User: The target is the tRNA threonylcarbamoyladenosine biosynthesis protein TsaE from Aminobacterium.

Target sequence: MEITTASPEETKQVGIYMSDHVYPGLSILLYGDLGAGKTMLVRGLGEGLGARGVRSPSFTLINEYNGRLPLAHVDLYRLEKGEEYDLGLSEYLDDGFVMVIEWPDRLNVLPPEDTWILFFDRVSENVRRISFEAKGEKACQKLHALYKELEESKS

Starting minibinder: GILVVELDNGTEVERDLDSPEFQELKNYLLARSDNIRSFSDYKKAAEEYLAENVPPAEREVYRWFYYYFYQPIMEEKEEREAQ

Co-folded model of the target and the binder:
Amino acid sequence: MEITTASPEETKQVGIYMSDHVYPGLSILLYGDLGAGKTMLVRGLGEGLGARGVRSPSFTLINEYNGRLPLAHVDLYRLEKGEEYDLGLSEYLDDGFVMVIEWPDRLNVLPPEDTWILFFDRVSENVRRISFEAKGEKACQKLHALYKELEESKS
Amino acid sequence: GILVVELDNGTEVERDLDSPEFQELKNYLLARSDNIRSFSDYKKAAEEYLAENVPPAEREVYRWFYYYFYQPIMEEKEEREAQ
């Protein structure tokens, strides 16, 4: 499954559509370089969930939000590969968070729960391609439903 | 570094990303990177490797491995093309 967006606003809209299909304990891994659209998609997801920020220490890698579902936004950009770091991610999943992880190649332990895996490619200055993979039966079902909705919205 | 992956059957597997078998896959994909313009192209090349070289029981671990390396390989390709 893949889609193309022609602007940052379209990429944000994909995140809004995603908010209707996420569920407690889902991990979403975002692979892509700087400027590939990851942050805009996360903003859309948060907006679709009605997310409001919870105060976090300025040095945390995890930002928590409350909305229709609790959302944990994890940004691992500042971690180096091979560094051992206990982030407590399994506790978030056990607590029913939707967890969105940017720079997941920095993890030593991948999330054990159902997972969406997104790959962002920059096609041109304003055009992005987002490819979707899923692990787990429910994650696959929800991704299929999202794809149908995204295809219908483009007509 | 060490990657810990939970398989669909609930088994945890620890694998070293620097092991020769994963470096062989990485080198295979890097050698073909001129023809890889998207994740769809990348996945096709990676799955051909898995079909030819990896027993079915091991392929799930290898899939996590090639997901992990997509961005580094595409970054190396971009650096090469910028020169």

Model: Every structure and binding outcome here comes from prediction, with nothing measured.

User: What does Q71N do, in the binder's third helix?

Model: The modelled interaction gets stronger. Gln71 lies against the target's Gly32 and Asp33, hydrogen bonding to the Gly32 backbone. Asn71 keeps that bond, leaves Asp33, and gains contact with the target's Tyr31 and a hydrogen bond to Asp105. The shorter amide seems better placed to bridge these loops. The binder's Glu75 also ends its unfavorable approach to the target's Asp33. This mutant becomes the reference.

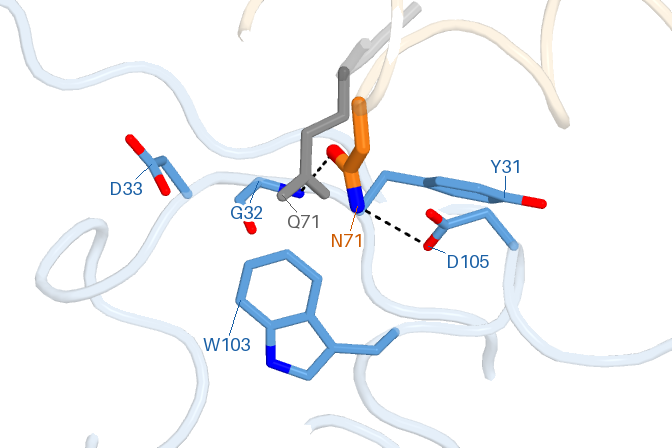
Q71N near the target's Tyr31, Gly32 and Asp105, with the old side chain gray, the new one orange and target residues blue. In every panel, a dashed line is a polar contact in that particular model; the text follows the consensus of the predictions, so the two can differ.

User: What about L3I, in the first strand?

Model: It is predicted to bind worse, so Leu3 stays. Both side chains touch the target's Leu110, but the neighboring binder residue, Val5, loses its own contact with Leu110. Branching closer to the backbone may shift how the strand sits.

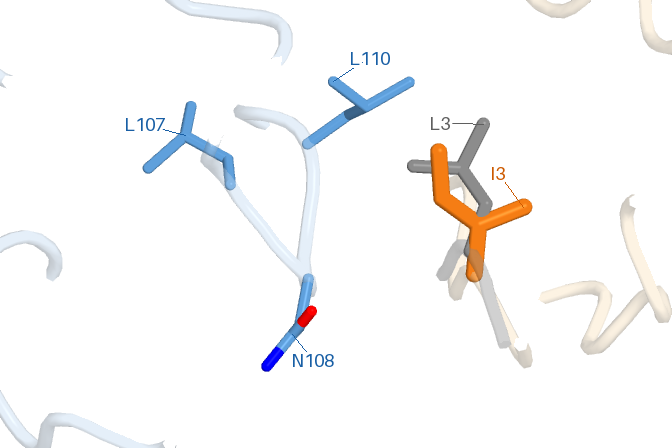
L3I with the target's Leu107, Asn108 and Leu110.

User: How do E6D, F39I and Y68K fare together?

Model: They come out far behind in the prediction and are dropped. In the reference, Glu6 in the first strand touches the target's Pro112, and Phe39 in the second helix rests against its Phe119, Ser131 and Glu133. Tyr68, in the third helix, hydrogen bonds to the backbone of the target's Asp105 and Leu107. The mutant has no reliable placement on the target. Losing two aromatic side chains is a plausible cause, but no single mutation can be blamed.

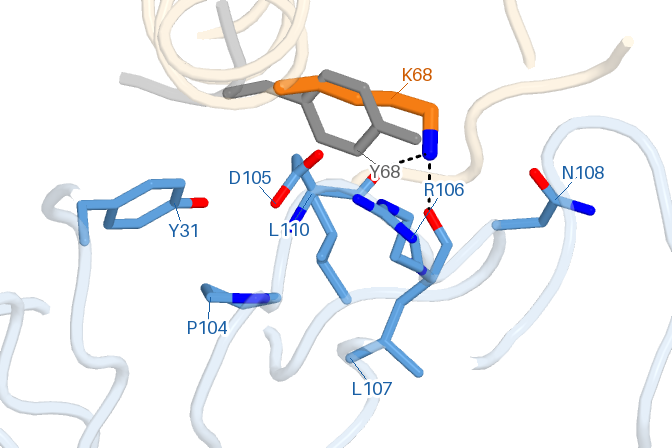
Y68K near the target's Asp105, Leu107 and Leu110.

User: And Y67M, in the third helix?

Model: It underperforms in silico, and the reference is unchanged. Tyr67 lies against the target's Phe119 and Glu133 and hydrogen bonds to Glu133. Methionine still touches both but loses the bond. The missing hydroxyl and flat ring may both contribute.

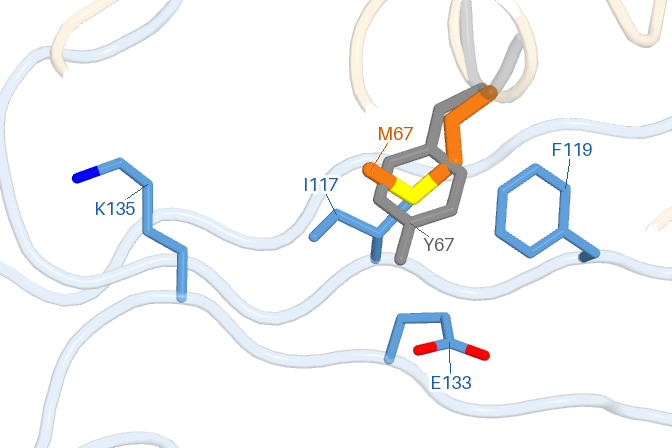
Y67M beside the target's Phe119 and Glu133.

User: What happens with N71Y?

Model: The modelled interaction gets weaker, so Asn71 remains. Tyrosine keeps touching the target's Tyr31 and Gly32 and hydrogen bonds to the backbone of Tyr31 and Phe120. However, it gives up asparagine's bonds to Gly32 and Asp105. The larger side chain apparently trades the bridge between those loops for less useful contacts.

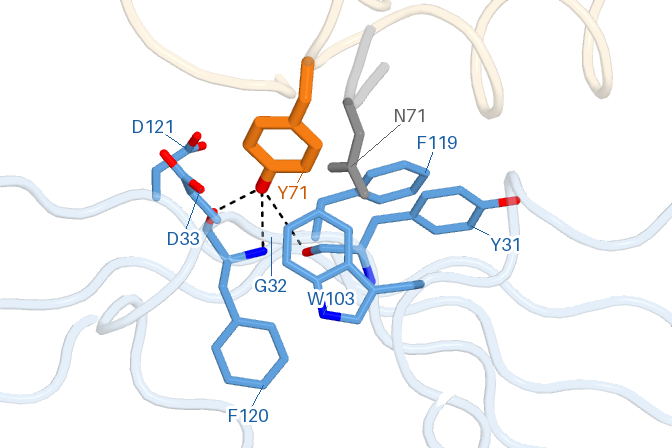
N71Y among the target's Tyr31, Gly32 and Phe120.

User: Does Y28V, in the first helix, make a difference?

Model: Yes, it outperforms the reference in silico and replaces it. Neither tyrosine nor valine has a lasting contact with the target here. Elsewhere, the binder's Leu3 gains contact with the target's Asn108, and its Tyr68 with Leu110. A small adjustment of the binder's fold could be responsible, though the contacts don't establish that.

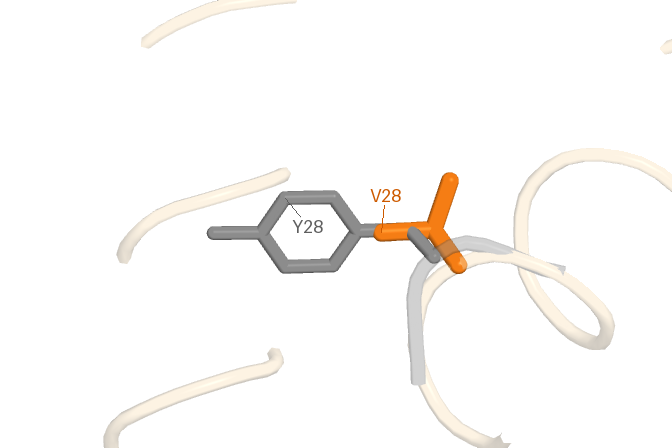
Y28V, with no target residue close enough to be drawn.

User: How about P72E, in the third helix?

Model: This mutation is predicted to stabilize the complex and is carried forward. Pro72 touches the target's Asp105, whereas Glu72 just grazes its Lys81. The opposite charges may help. Glutamate also restores the backbone hydrogen bond donor that proline lacks, which could steady the helix.

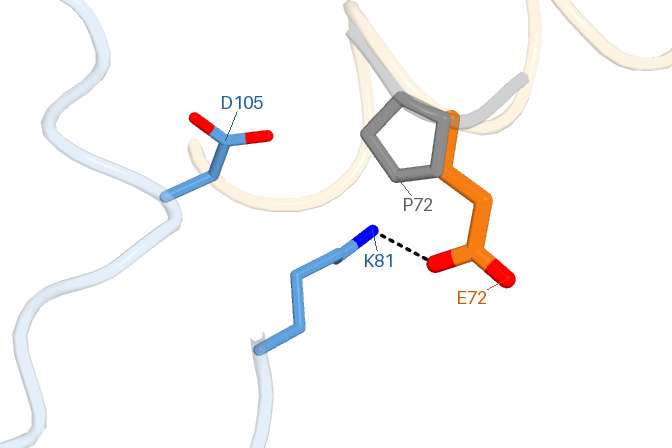
P72E with the target's Lys81 and Asp105.

User: What does Y67L give?

Model: It is predicted to bind much worse, and Tyr67 stays. Leucine has neither the ring that meets the target's Phe119 nor the hydroxyl that bonds to Glu133. No dependable binding arrangement emerges, so the contacts cannot explain why the drop is greater than with methionine.

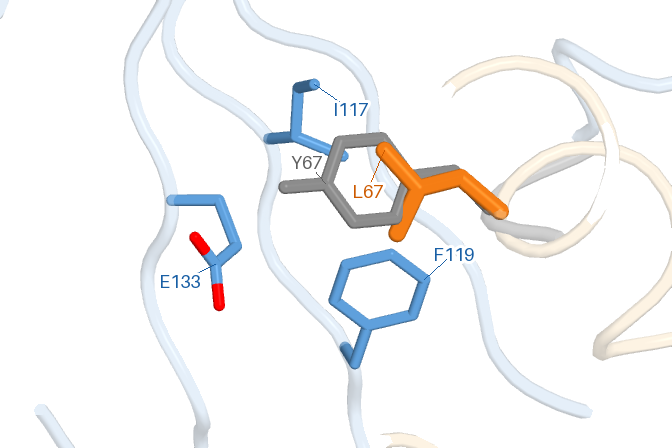
Y67L near the target's Ile117, Phe119 and Glu133.

User: And Y67I?

Model: It comes out behind in the prediction and is set aside. Isoleucine keeps contact with the target's Phe119 and picks up Tyr31 and Ile117, but loses Glu133 entirely. The added hydrophobic contact doesn't appear to make up for what tyrosine provides.

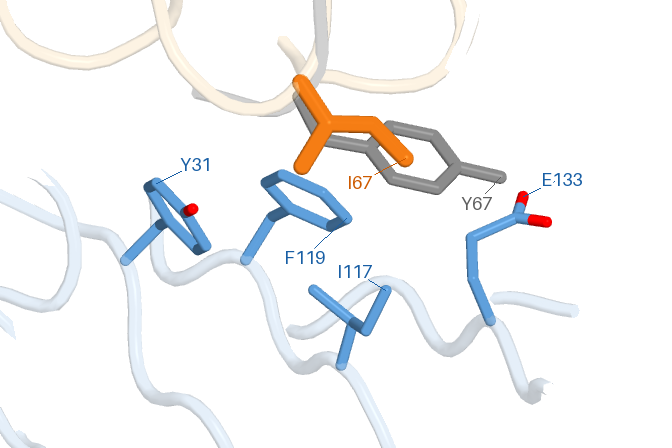
Y67I with the target's Tyr31, Ile117, Phe119 and Glu133.

User: What about a polar side chain there, with Y67N?

Model: The modelled interaction is weaker, so the reference holds. Asparagine touches the target's Phe119 and still hydrogen bonds to Glu133, but no longer makes tyrosine's broader contact with that glutamate. The bond alone therefore seems insufficient. Together, these substitutions suggest that the site favors a large ring combined with a hydrogen bond donor.

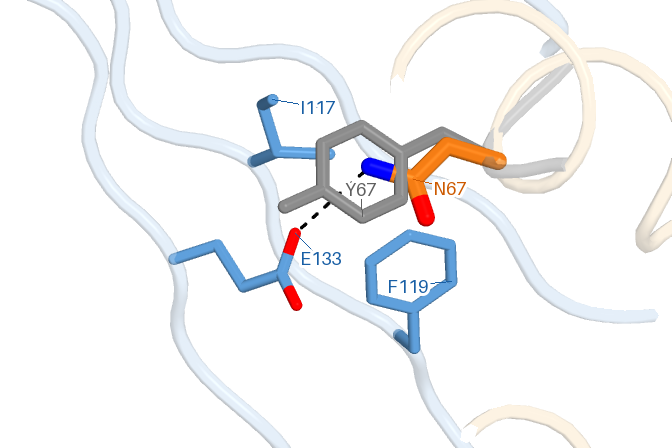
Y67N beside the target's Phe119 and Glu133.

User: What does R37T do, in the loop before the second helix?

Model: The prediction is essentially unchanged, and Arg37 is retained. Arginine only brushes the target's Asp121 and Arg129, and threonine only brushes Asp121. This position seems too peripheral for the swap to matter.

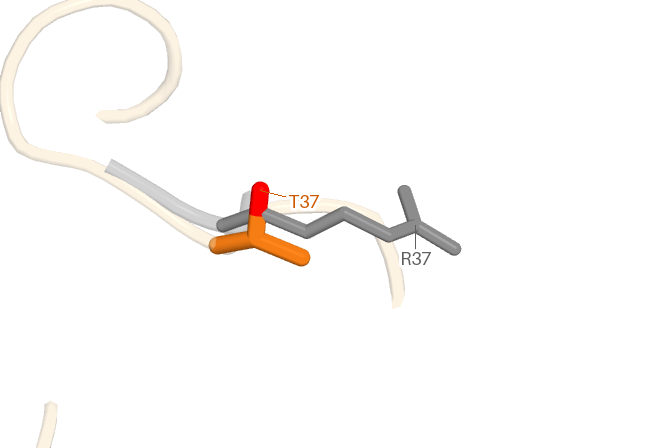
R37T, with no target residue near enough to appear.

User: How does V4F compare, in the first strand?

Model: It underperforms in silico and is not kept. Both residues form backbone hydrogen bonds with the target's Asn108 and Leu110 and touch Val109, so the contacts don't explain the difference. One possibility is that a small, beta-branched residue holds the strand in a better shape for this pairing.

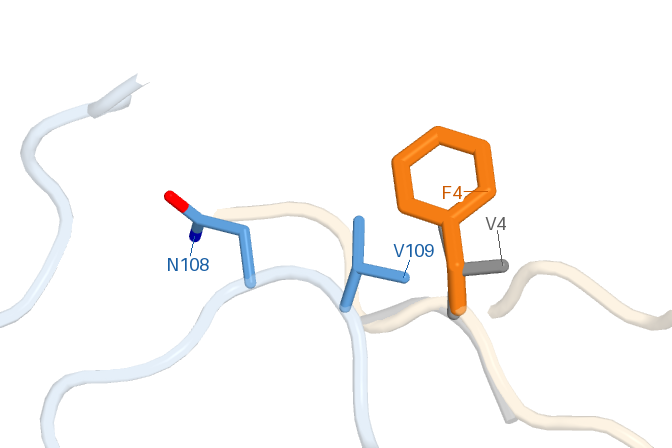
V4F next to the target's Asn108 and Val109.

User: What is the effect of F39E?

Model: It is predicted to destabilize the complex severely, so Phe39 stays. The phenylalanine covers the target's Phe119, Ser131 and Glu133, while its backbone hydrogen bonds to Asp121. With glutamate, the binder has no trustworthy position on the target. Replacing a hydrophobic ring with a negative charge near two acidic residues probably costs packing and adds repulsion.

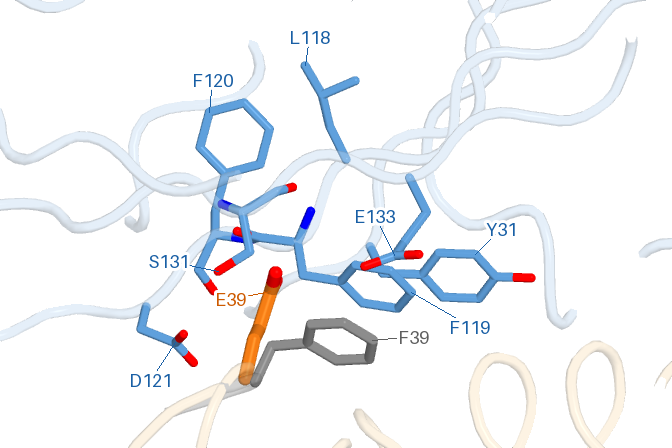
F39E laid onto the reference's pose, near the target's Phe119, Asp121, Ser131 and Glu133.

User: And N71K?

Model: The modelled interaction gets much weaker, and Asn71 is kept. Lysine forms a salt bridge with the target's Asp121 and a hydrogen bond to the Phe120 backbone, but loses the Gly32 backbone bond and the contact with Asp105. The binder's Val5 and Tyr68 both leave the target's Leu110, and its Glu75 moves near the like-charged Asp33. Glutamine, tyrosine and lysine all miss Asp105, which suggests that asparagine's short reach suits this site.

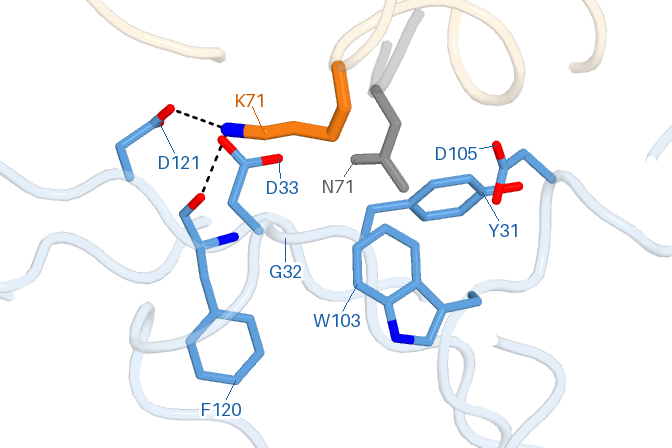
N71K among the target's Gly32, Asp105, Phe120 and Asp121.

User: What about V4L, D8Y and Y70V in one mutant?

Model: It is predicted to bind far worse and is discarded. In the reference, Val4 pairs with the target's backbone, and Asp8, in a loop, skims its Lys135 and Gly136. Tyr70, in the third helix, touches the target's Phe119 and hydrogen bonds to Asp121, a bond that a valine side chain cannot make. That loss may contribute, but the mutant's placement is uncertain and the mutations cannot be judged separately.

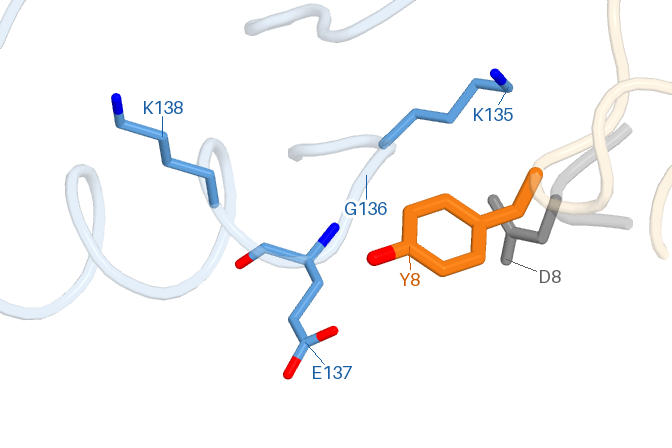
D8Y laid onto the reference's pose, near the target's Lys135 and Gly136.

User: How do V4T, V5F and E78R do together?

Model: They come out ahead in the prediction, making this mutant the reference. Thr4, beta-branched like valine, keeps the backbone bonds to the target's Asn108 and Leu110 and the contact with Val109. Phe5 offers a larger hydrophobic side chain than valine to the same Leu110. In the third helix, Glu78 sits near the target's like-charged Asp33, whereas Arg78 forms a salt bridge with it. The binder also gains contacts from Glu6 to Lys135, Asp8 to the Gly136 backbone, and Tyr67 to Ile117. Turning repulsion into attraction is an appealing explanation, but the credit belongs to the combination.

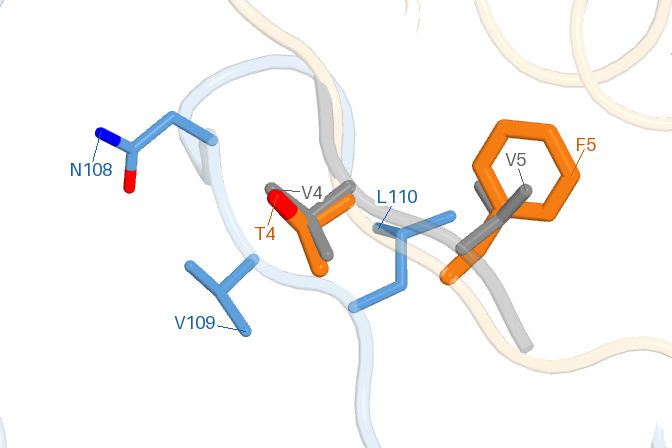
V4T and V5F alongside the target's Asn108, Val109 and Leu110.

User: What happens with F39L, Y68F and E72Q?

Model: This mutant underperforms badly in silico, leaving the reference as it is. Leu39 removes the ring that meets the target's Phe119. Phe68 lacks the hydroxyl for tyrosine's bonds to the backbone of the target's Asp105 and Leu107. Gln72 cannot keep the salt bridge that Glu72 now makes with the target's Lys81. The mutant finds no convincing binding position, and any or all of these losses could be the cause.

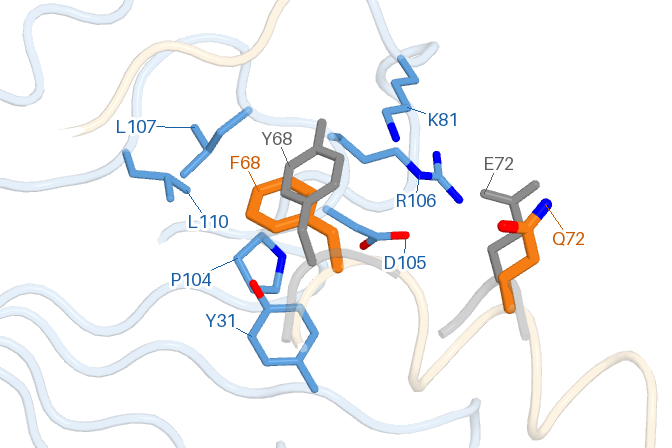
Y68F and E72Q near the target's Lys81, Asp105 and Leu107.

User: And S40N, in the second helix?

Model: It is predicted to bind about as well as the reference, so Ser40 stays. Serine hardly reaches the target's Glu2 and Ser131, while asparagine touches Glu2 and hydrogen bonds to it. Meanwhile, the binder's Trp64 loses contact with the target's Thr115, and its Tyr67 with Ile117. The gain and the losses may cancel.

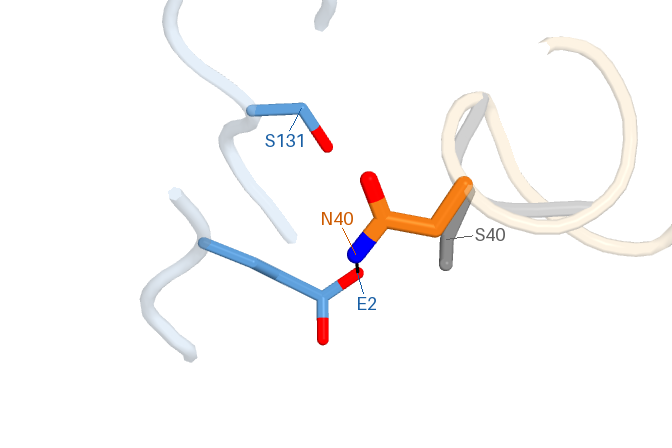
S40N with the target's Glu2 and Ser131.

User: Which design is best overall?

Model: It is the one carrying V4T, V5F, Y28V, Q71N, P72E and E78R. It is predicted to bind far better than the starting design, with a confidently modelled interface.

Final sequence: GILTFELDNGTEVERDLDSPEFQELKNVLLARSDNIRSFSDYKKAAEEYLAENVPPAEREVYRWFYYYFYNEIMEEKREREAQ

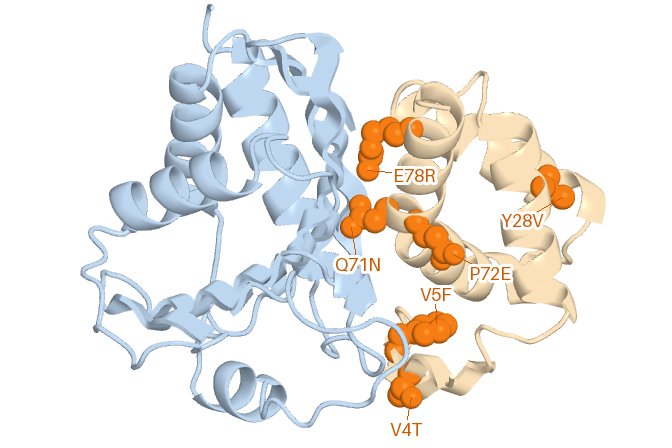
The whole final complex, with the target pale blue, the binder pale orange and side chains that differ from the start as orange spheres.

User: What does this target want from a binder?

Model: The predictions favor aromatic side chains over the target's sheet, with well-placed polar groups. The binder's Phe39 and Tyr67 both meet the target's Phe119, and Tyr67 also bonds to Glu133. Its Trp64 covers the target's Leu29, Leu110 and Ile117, Tyr68 bonds to the backbone of Asp105 and Leu107, and Tyr70 bonds to Asp121. Those last three are never changed alone, so their individual importance is less certain.

At binder position 71, the predictions favor a short amide linking the target's Gly32 and Asp105. In the first strand, they favor leucine at 3 and a small beta-branched residue at 4, whose backbone pairs with the target's Asn108 and Leu110, alongside a hydrophobic residue at 5. Complementary charges complete the modelled interface: the binder's Glu6, Lys43, Glu72 and Arg78 pair with the target's Lys135, Glu133, Lys81 and Asp33, respectively. Away from the interface, valine is favored over tyrosine at 28, while 37 and 40 tolerate the swaps tried.

The predictions argue against an acid at binder position 39, aliphatic or small polar replacements for Tyr67, longer side chains at 71, phenylalanine at 4 and proline at 72. They also caution against gaining a new hydrogen bond or salt bridge at the expense of contacts already in place.